The starting design is a nanobody (VHH) against a Spo0E-like sporulation regulatory protein from Listeria. All structures and effects described here are computed, not measured in experiments.

Target sequence: MISERQKLLNSIYQQLATVRTHSERYAENVSEKMLNASNKELELILGDVISYQLDYERKMENHPPRRRGDYDYR

Starting nanobody: QVQLVESGGGLVQAGASLRLSCAASGSTSDLRILYAGWYRQAPGKQRELVAAIQSFSDKTNYADSVKGRFTISRDRAKNMVYLQMNSLKPEDTAVYYCNFYYLRSGILEESWGQGTQVTVSS

Computed backbone of the complex, before any changes:
Amino acid sequence: MISERQKLLNSIYQQLATVRTHSERYAENVSEKMLNASNKELELILGDVISYQLDYERKMENHPPRRRGDYDYR
Amino acid sequence: QVQLVESGGGLVQAGASLRLSCAASGSTSDLRILYAGWYRQAPGKQRELVAAIQSFSDKTNYADSVKGRFTISRDRAKNMVYLQMNSLKPEDTAVYYCNFYYLRSGILEESWGQGTQVTVSS
């Protein structure tokens, strides 16, 4: 049986795999926060990562990238 | 997956207000909403974010076109999310969809509603 904590970690890692393709620094900072995070903190992190990726997608719909650096300004 | 049902749409005149509701139905006893968003799509246009709320921080995000006029809110106990739309304009005419990202028994899931029509006449 996979624990609740491991399910949360797996979900965050799945979301981070996409985020890392355009925001490596943000993804590394999240990974560091996860090391000692409680389950409550992991839920907060997951919500933040979801919002971060959705905000990124919205910006790309309006401002298509011309080069990689245009994505990573946060 | 839970089902999301939007309500509160309709035909109104410019300057009017509407309140949209999005309810989660089905087995919801262990549901923890992480993110909720209202999106809209007018004929011939791409779907766009209108308003979003992060469940635990209550941080909100609004499209520039609706800031100051629309307010997203939620009732955590009922697993409901609302969009208060004031000072409606004809350009707000669209089908409005709600979207949840949520944990159910520790597993992340996403659901969309079927949409509710909002029509604003001049």

The nanobody, numbered sequentially along its chain, sits against a helical face of the target. CDR3 reaches target E4, K7, L8, Q15 and E43, and joins CDR1 in covering a hydrophobic strip made of target L46, I50 and L54. R32 in CDR1 forms a salt bridge with target E43. CDR2 touches target E43 and L44 and hydrogen bonds to target S51 and D55, while framework L49 rests against target R58.

Substitutions are always in the nanobody, and target residues are marked as such. Each mutant is made from and compared with the parent, the best design up to that point.

## Y101S

Y101 in CDR3 lies against target I50 and L54. With serine here, predicted binding is greatly reduced, and the mutant cannot be placed reliably. Serine is probably too small and polar to cover this hydrophobic surface.

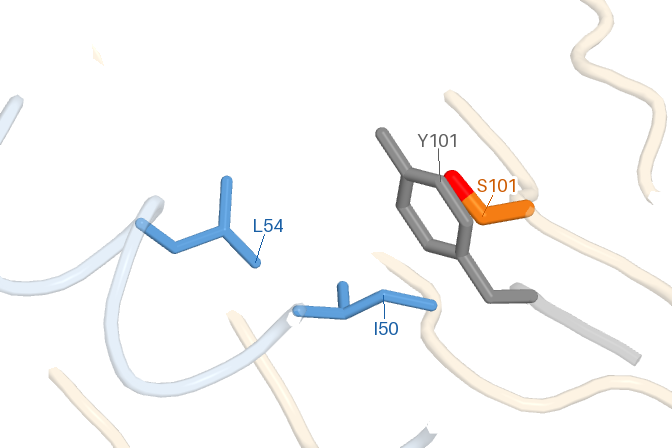
Y101S beside target I50 and L54, with the old side chain in gray, the new one in orange and target residues in blue. Only one of the repeated predictions is pictured each time, with dashes for its possible hydrogen bonds; some don't hold up in repeat predictions, and the text doesn't count them.

## S105T and I107F

In CDR3, the backbone of S105 hydrogen bonds to target K7, which I107 only grazes. The pair is predicted to be about neutral, and the parent stays. T105 keeps the bond, as suits a backbone interaction, while F107 finds no lasting partner. The backbone hydrogen bond from G106 to target E4 is lost.

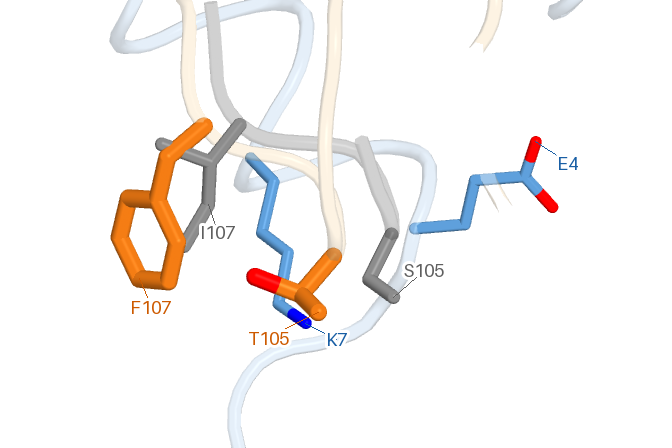
S105T and I107F with target E4 and K7.

## G106P

G106 in CDR3 makes a backbone hydrogen bond to target E4. Proline is expected to hurt badly, and no dependable binding pose emerges. Since the previous mutant loses this bond at no evident cost, the likelier problem is that proline restricts the shape of the loop.

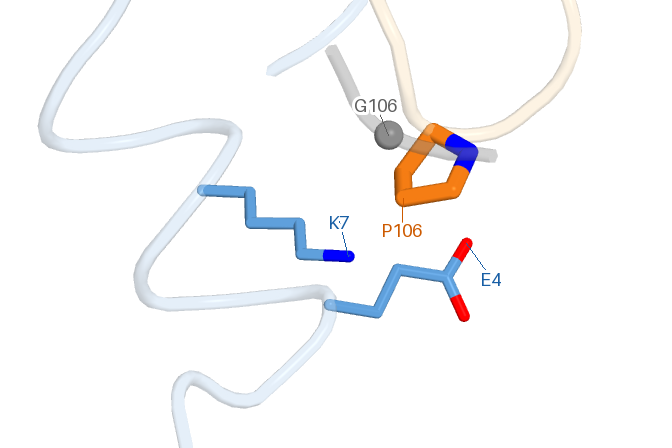
G106P with target E4 and K7.

## Y35W and S105G

Y35 in CDR1 covers target I50 and L54, and S105 bonds to target K7 through its backbone. Predicted binding is essentially unchanged, so neither substitution is kept. W35 extends the contact to target S51 and G105 retains the backbone bond, but G106 loses its bond to target E4. Both substitutions may be neutral, or their effects may cancel.

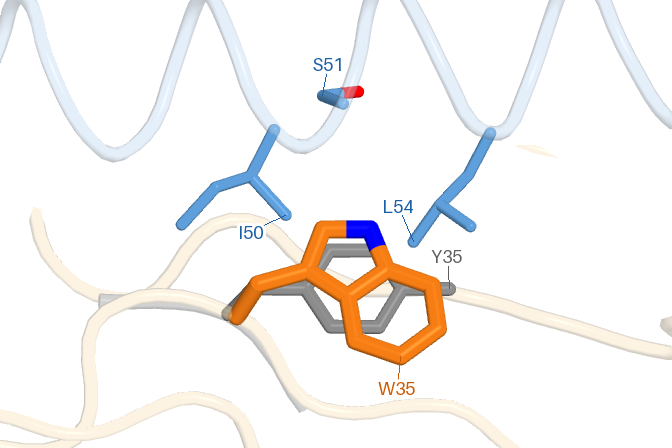
Y35W with target I50, S51 and L54.

## Q54N and S57R

In CDR2, Q54 touches and hydrogen bonds to target S51, while S57 has no stable contact. Predicted affinity is higher, and this mutant becomes the parent. N54 hydrogen bonds to target D48, and R57 lies along target L44 and D48, forming a salt bridge with the latter. Engaging this previously unused carboxylate plausibly explains the gain, though the two contributions cannot be separated.

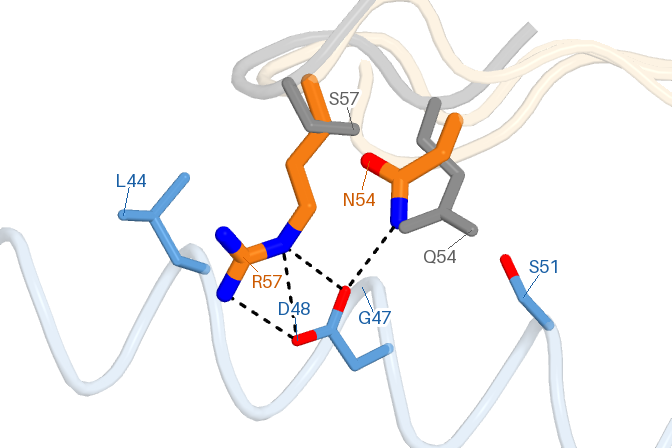
Q54N and S57R with target L44, G47, D48 and S51.

## L103W and L108Y

L103 in CDR3 sits against target L8 and E43, and nearby L108 touches target Q15, L46 and I50. The double substitution is predicted to be strongly deleterious, leaving the pose uncertain. Aromatic rings may not fit the spaces these leucines fill, but either change could be responsible.

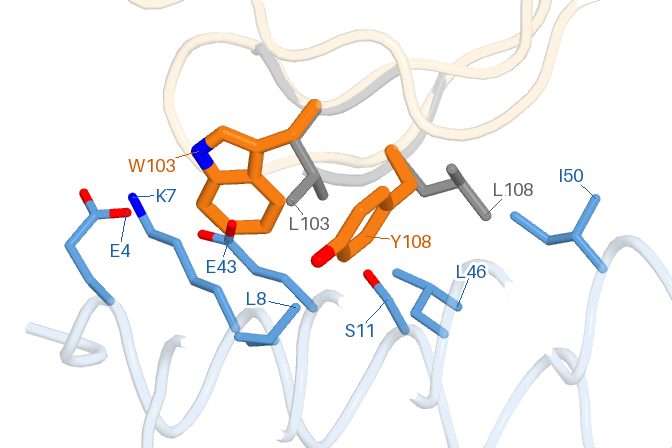
L103W and L108Y overlaid on the parent's pose, near target L8, E43, L46 and I50.

## Y101M

This mutant replaces the tyrosine lying on target I50 and L54 with methionine. Predicted binding is reduced. M101 keeps target I50 but not target L54, suggesting that a flexible chain covers the strip less well than the ring.

Elsewhere, L34 gains contact with target I50, and G106 forms a backbone-to-backbone hydrogen bond with target L8. L49 leaves target R58, and both the N54 hydrogen bond and the R57 packing at target D48 are lost.

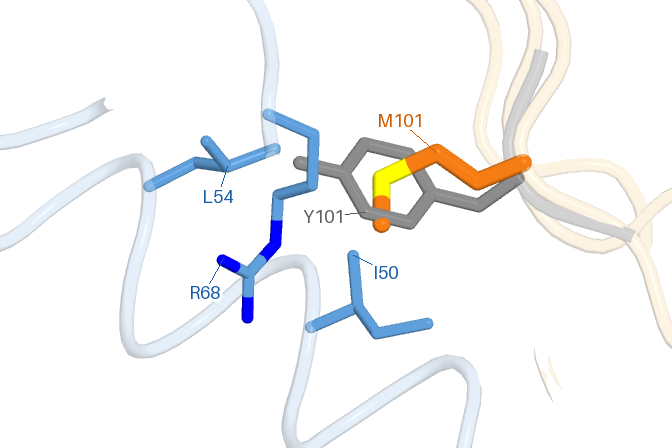
Y101M with target I50, L54 and R68.

## L103Y

Here L103, which contacts target L8 and E43, is changed alone. Predicted affinity is much lower, with no trustworthy pose. A ring at this position is thus enough to disrupt the modelled complex, probably by crowding it.

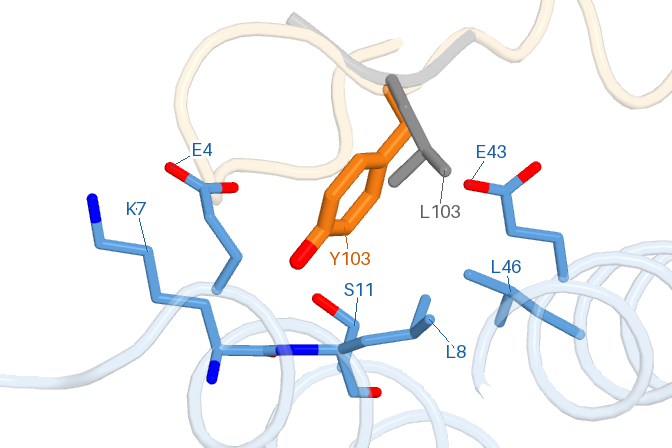
L103Y overlaid on the parent's pose, near target L8, S11, E43 and L46.

## Y101F and L108V

Y101 touches target I50 and L54, and L108 touches target Q15, L46 and I50. Although both substitutions are conservative, they are expected to hurt severely, and the mutant has no well-defined placement. Valine may fall short of the surface that leucine reaches, or the tyrosine hydroxyl may matter in a way the contacts do not show.

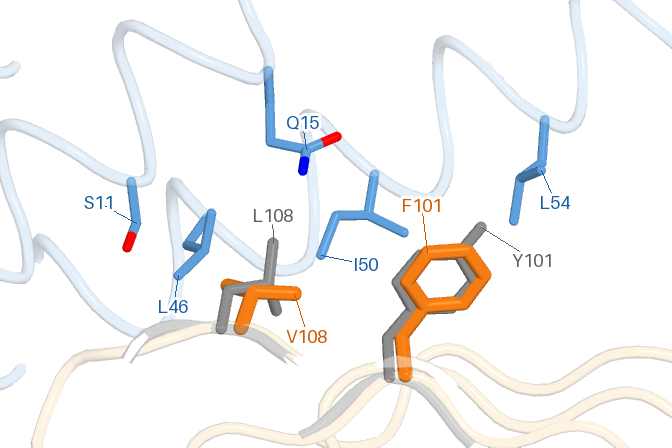
Y101F and L108V with target S11, Q15, L46, I50 and L54.

## F56W and L103M

F56 in CDR2 rests on target E43 and L44, and L103 on target L8 and E43. Together the substitutions lower predicted affinity. W56 retains only target L44, while M103 merely brushes target L8, S11 and L46. Looser packing around target E43 is a likely cause, and either substitution could contribute.

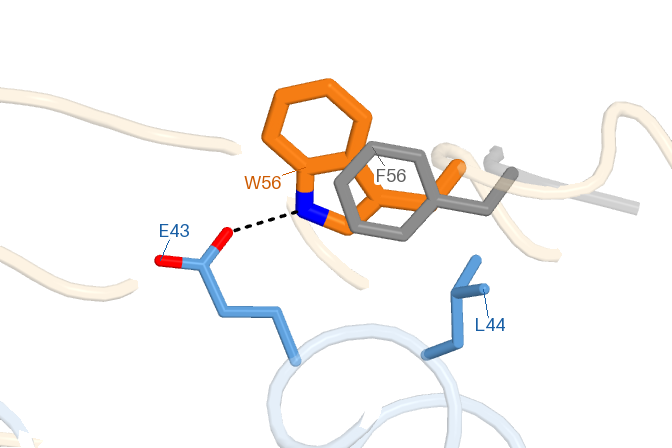
F56W with target E43 and L44.

## R32Y and S105R

R32 lies against target E43 and forms a salt bridge with it, whereas S105 only skims target E4 and K7 in this parent. Predicted binding is sharply reduced, and the pose is unresolved. Tyrosine cannot supply the salt bridge, and R105 would bring positive charge near target K7, so both are plausible causes.

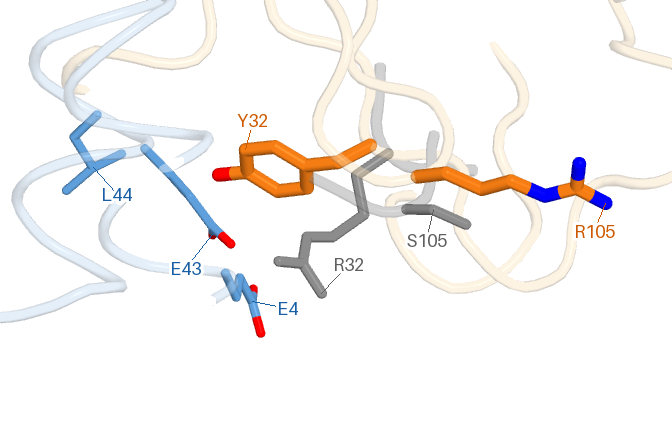
R32Y and S105R with target E4, E43 and L44.

## F56L

F56, which contacts target E43 and L44, becomes leucine. Predicted binding is greatly improved, and the mutant takes over as parent. L56 touches the same residues, and S105 regains its backbone hydrogen bond to target K7. The smaller side chain may let the nanobody seat better, though the contacts alone do not explain so large a gain.

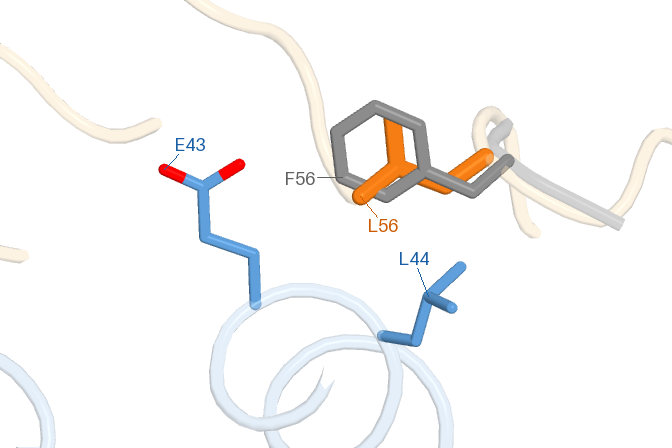
F56L with target E43 and L44.

## Y35W and I107D

Y35 lies over target I50 and L54, and I107 makes only glancing contact with target K7. This pair is predicted to be beneficial and is carried forward. W35 again adds target S51, and D107 settles against target K7 in a salt bridge, while N61 loses its hydrogen bond to target D55. The earlier neutral result with Y35W makes the new charge pair an attractive explanation, but neither substitution is tested alone.

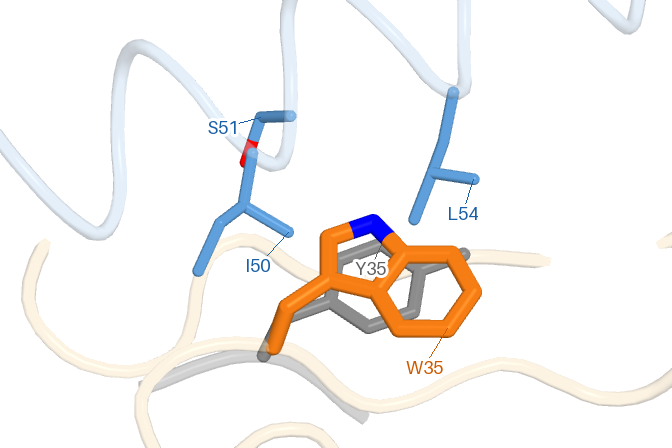
Y35W with target I50, S51 and L54.

## L34Y and N61Y

L34 in CDR1 contacts target L46, and N61 in CDR2 now hardly reaches target D55. The two tyrosines are predicted to be highly deleterious, and no convincing pose is found. Crowding near target L46 is one possibility, though a cost from Y61 cannot be excluded.

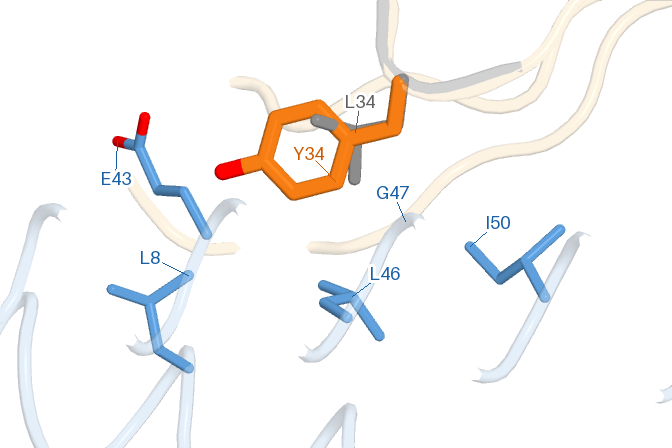
L34Y overlaid on the parent's pose, near target E43, L46, G47 and I50.

## L103K

Lysine replaces the leucine that meets target L8 and E43. Predicted affinity is lower. K103 keeps those contacts and adds salt bridges to target E4 and E43, but D107 no longer lies closely against target K7. The new ion pairs may not repay the cost of removing water from a charge beside hydrophobic target L8.

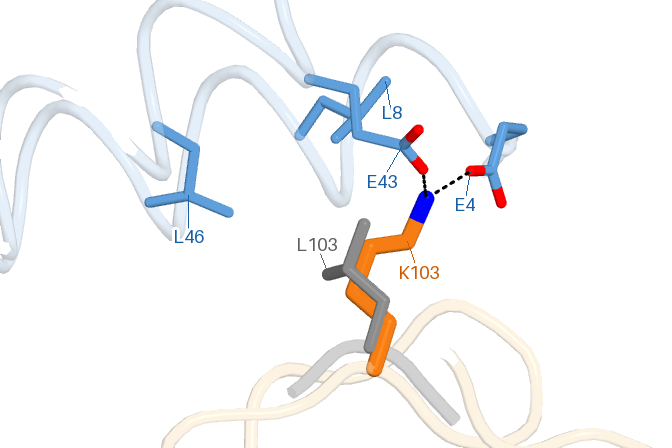
L103K with target E4, L8, E43 and L46.

## R57H

R57 runs along target L44 and forms a salt bridge with target D48. Histidine is expected to hurt. H57 makes no persistent contact, probably because it is shorter and mostly uncharged, which supports a role for the arginine in the earlier CDR2 gain.

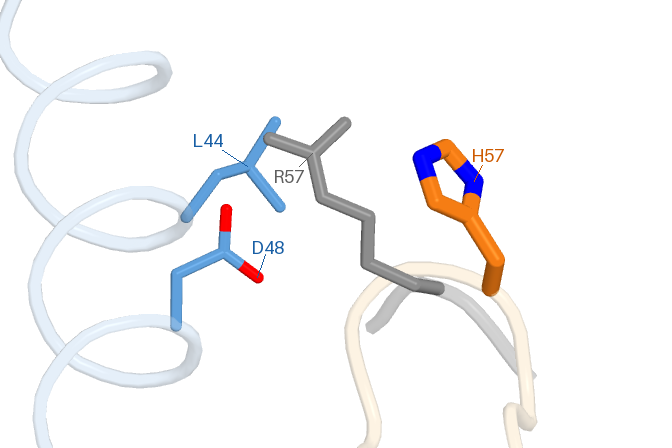
R57H with target L44 and D48.

## R32G and Y101N

R32 pairs with target E43, and Y101 covers target I50 and L54. Predicted binding is far weaker, and the mutant has no credible pose. It gives up both a salt bridge and a hydrophobic contact, and either loss might be sufficient.

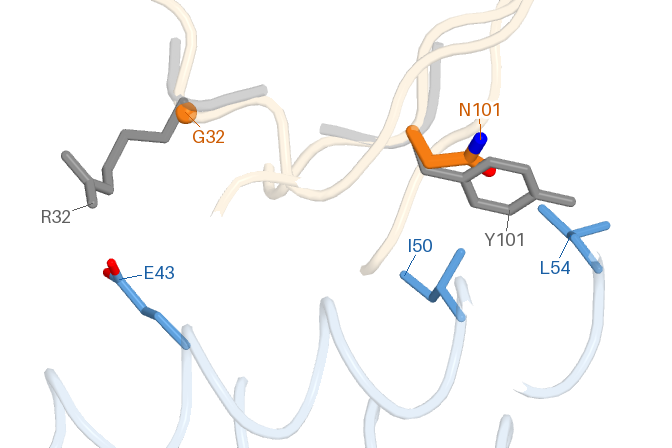
R32G and Y101N overlaid on the parent's pose, near target E43, I50 and L54.

## L34F

L34, in contact with target L46, becomes phenylalanine. The substitution is expected to hurt a great deal. F34 touches target E43 as well as L46, but N54 loses a hydrogen bond to target S51 and Y101 comes away from target L54. The ring seems to act as a wedge that displaces other parts of the interface.

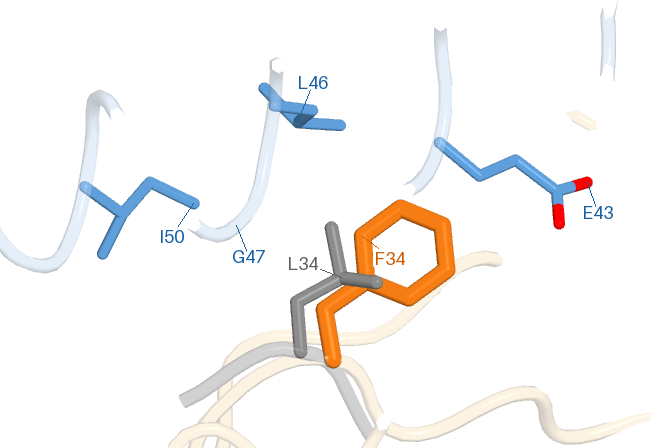
L34F with target E43, L46, G47 and I50.

## What the target favors

The best design overall carries Y35W, Q54N, F56L, S57R and I107D. Its predicted binding is greatly improved over the start, and its interface is modelled with confidence.

Final nanobody: QVQLVESGGGLVQAGASLRLSCAASGSTSDLRILWAGWYRQAPGKQRELVAAINSLRDKTNYADSVKGRFTISRDRAKNMVYLQMNSLKPEDTAVYYCNFYYLRSGDLEESWGQGTQVTVSS

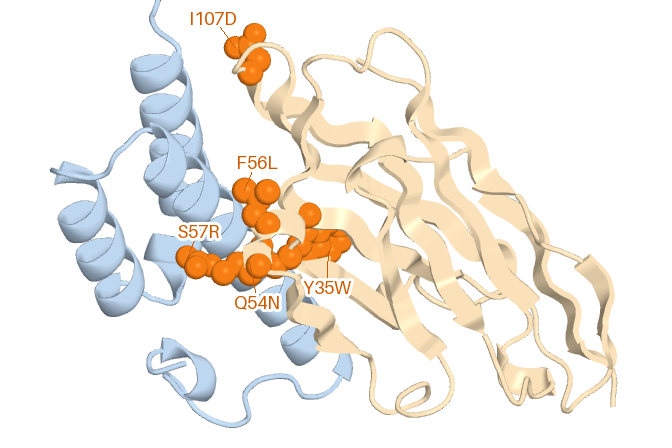
The final complex, with the target in pale blue, the nanobody in pale orange and side chains that differ from the start as orange spheres.

The predictions favor close hydrophobic coverage of target L8, L46, I50 and L54. Tyrosine at nanobody position 101 does better than serine or methionine, and position 35 accommodates tyrosine or tryptophan. Leucine is preferred at 34 and 103, and beats phenylalanine at 56, beside target E43 and L44. L108 is also best retained, although it is only changed alongside other substitutions.

Around this core, the favored design matches the target's charges: R32 with target E43, R57 with target D48, and D107 with target K7. N54 adds hydrogen bonds to target D48 and S51. Position 105 binds through its backbone and appears to tolerate small side chains.

The predictions argue against aromatic rings at 34 and 103, lysine at 103, histidine at 57 and proline at 106. Added contacts are not enough in themselves, since K103 and F34 both gain partners while predicted affinity falls.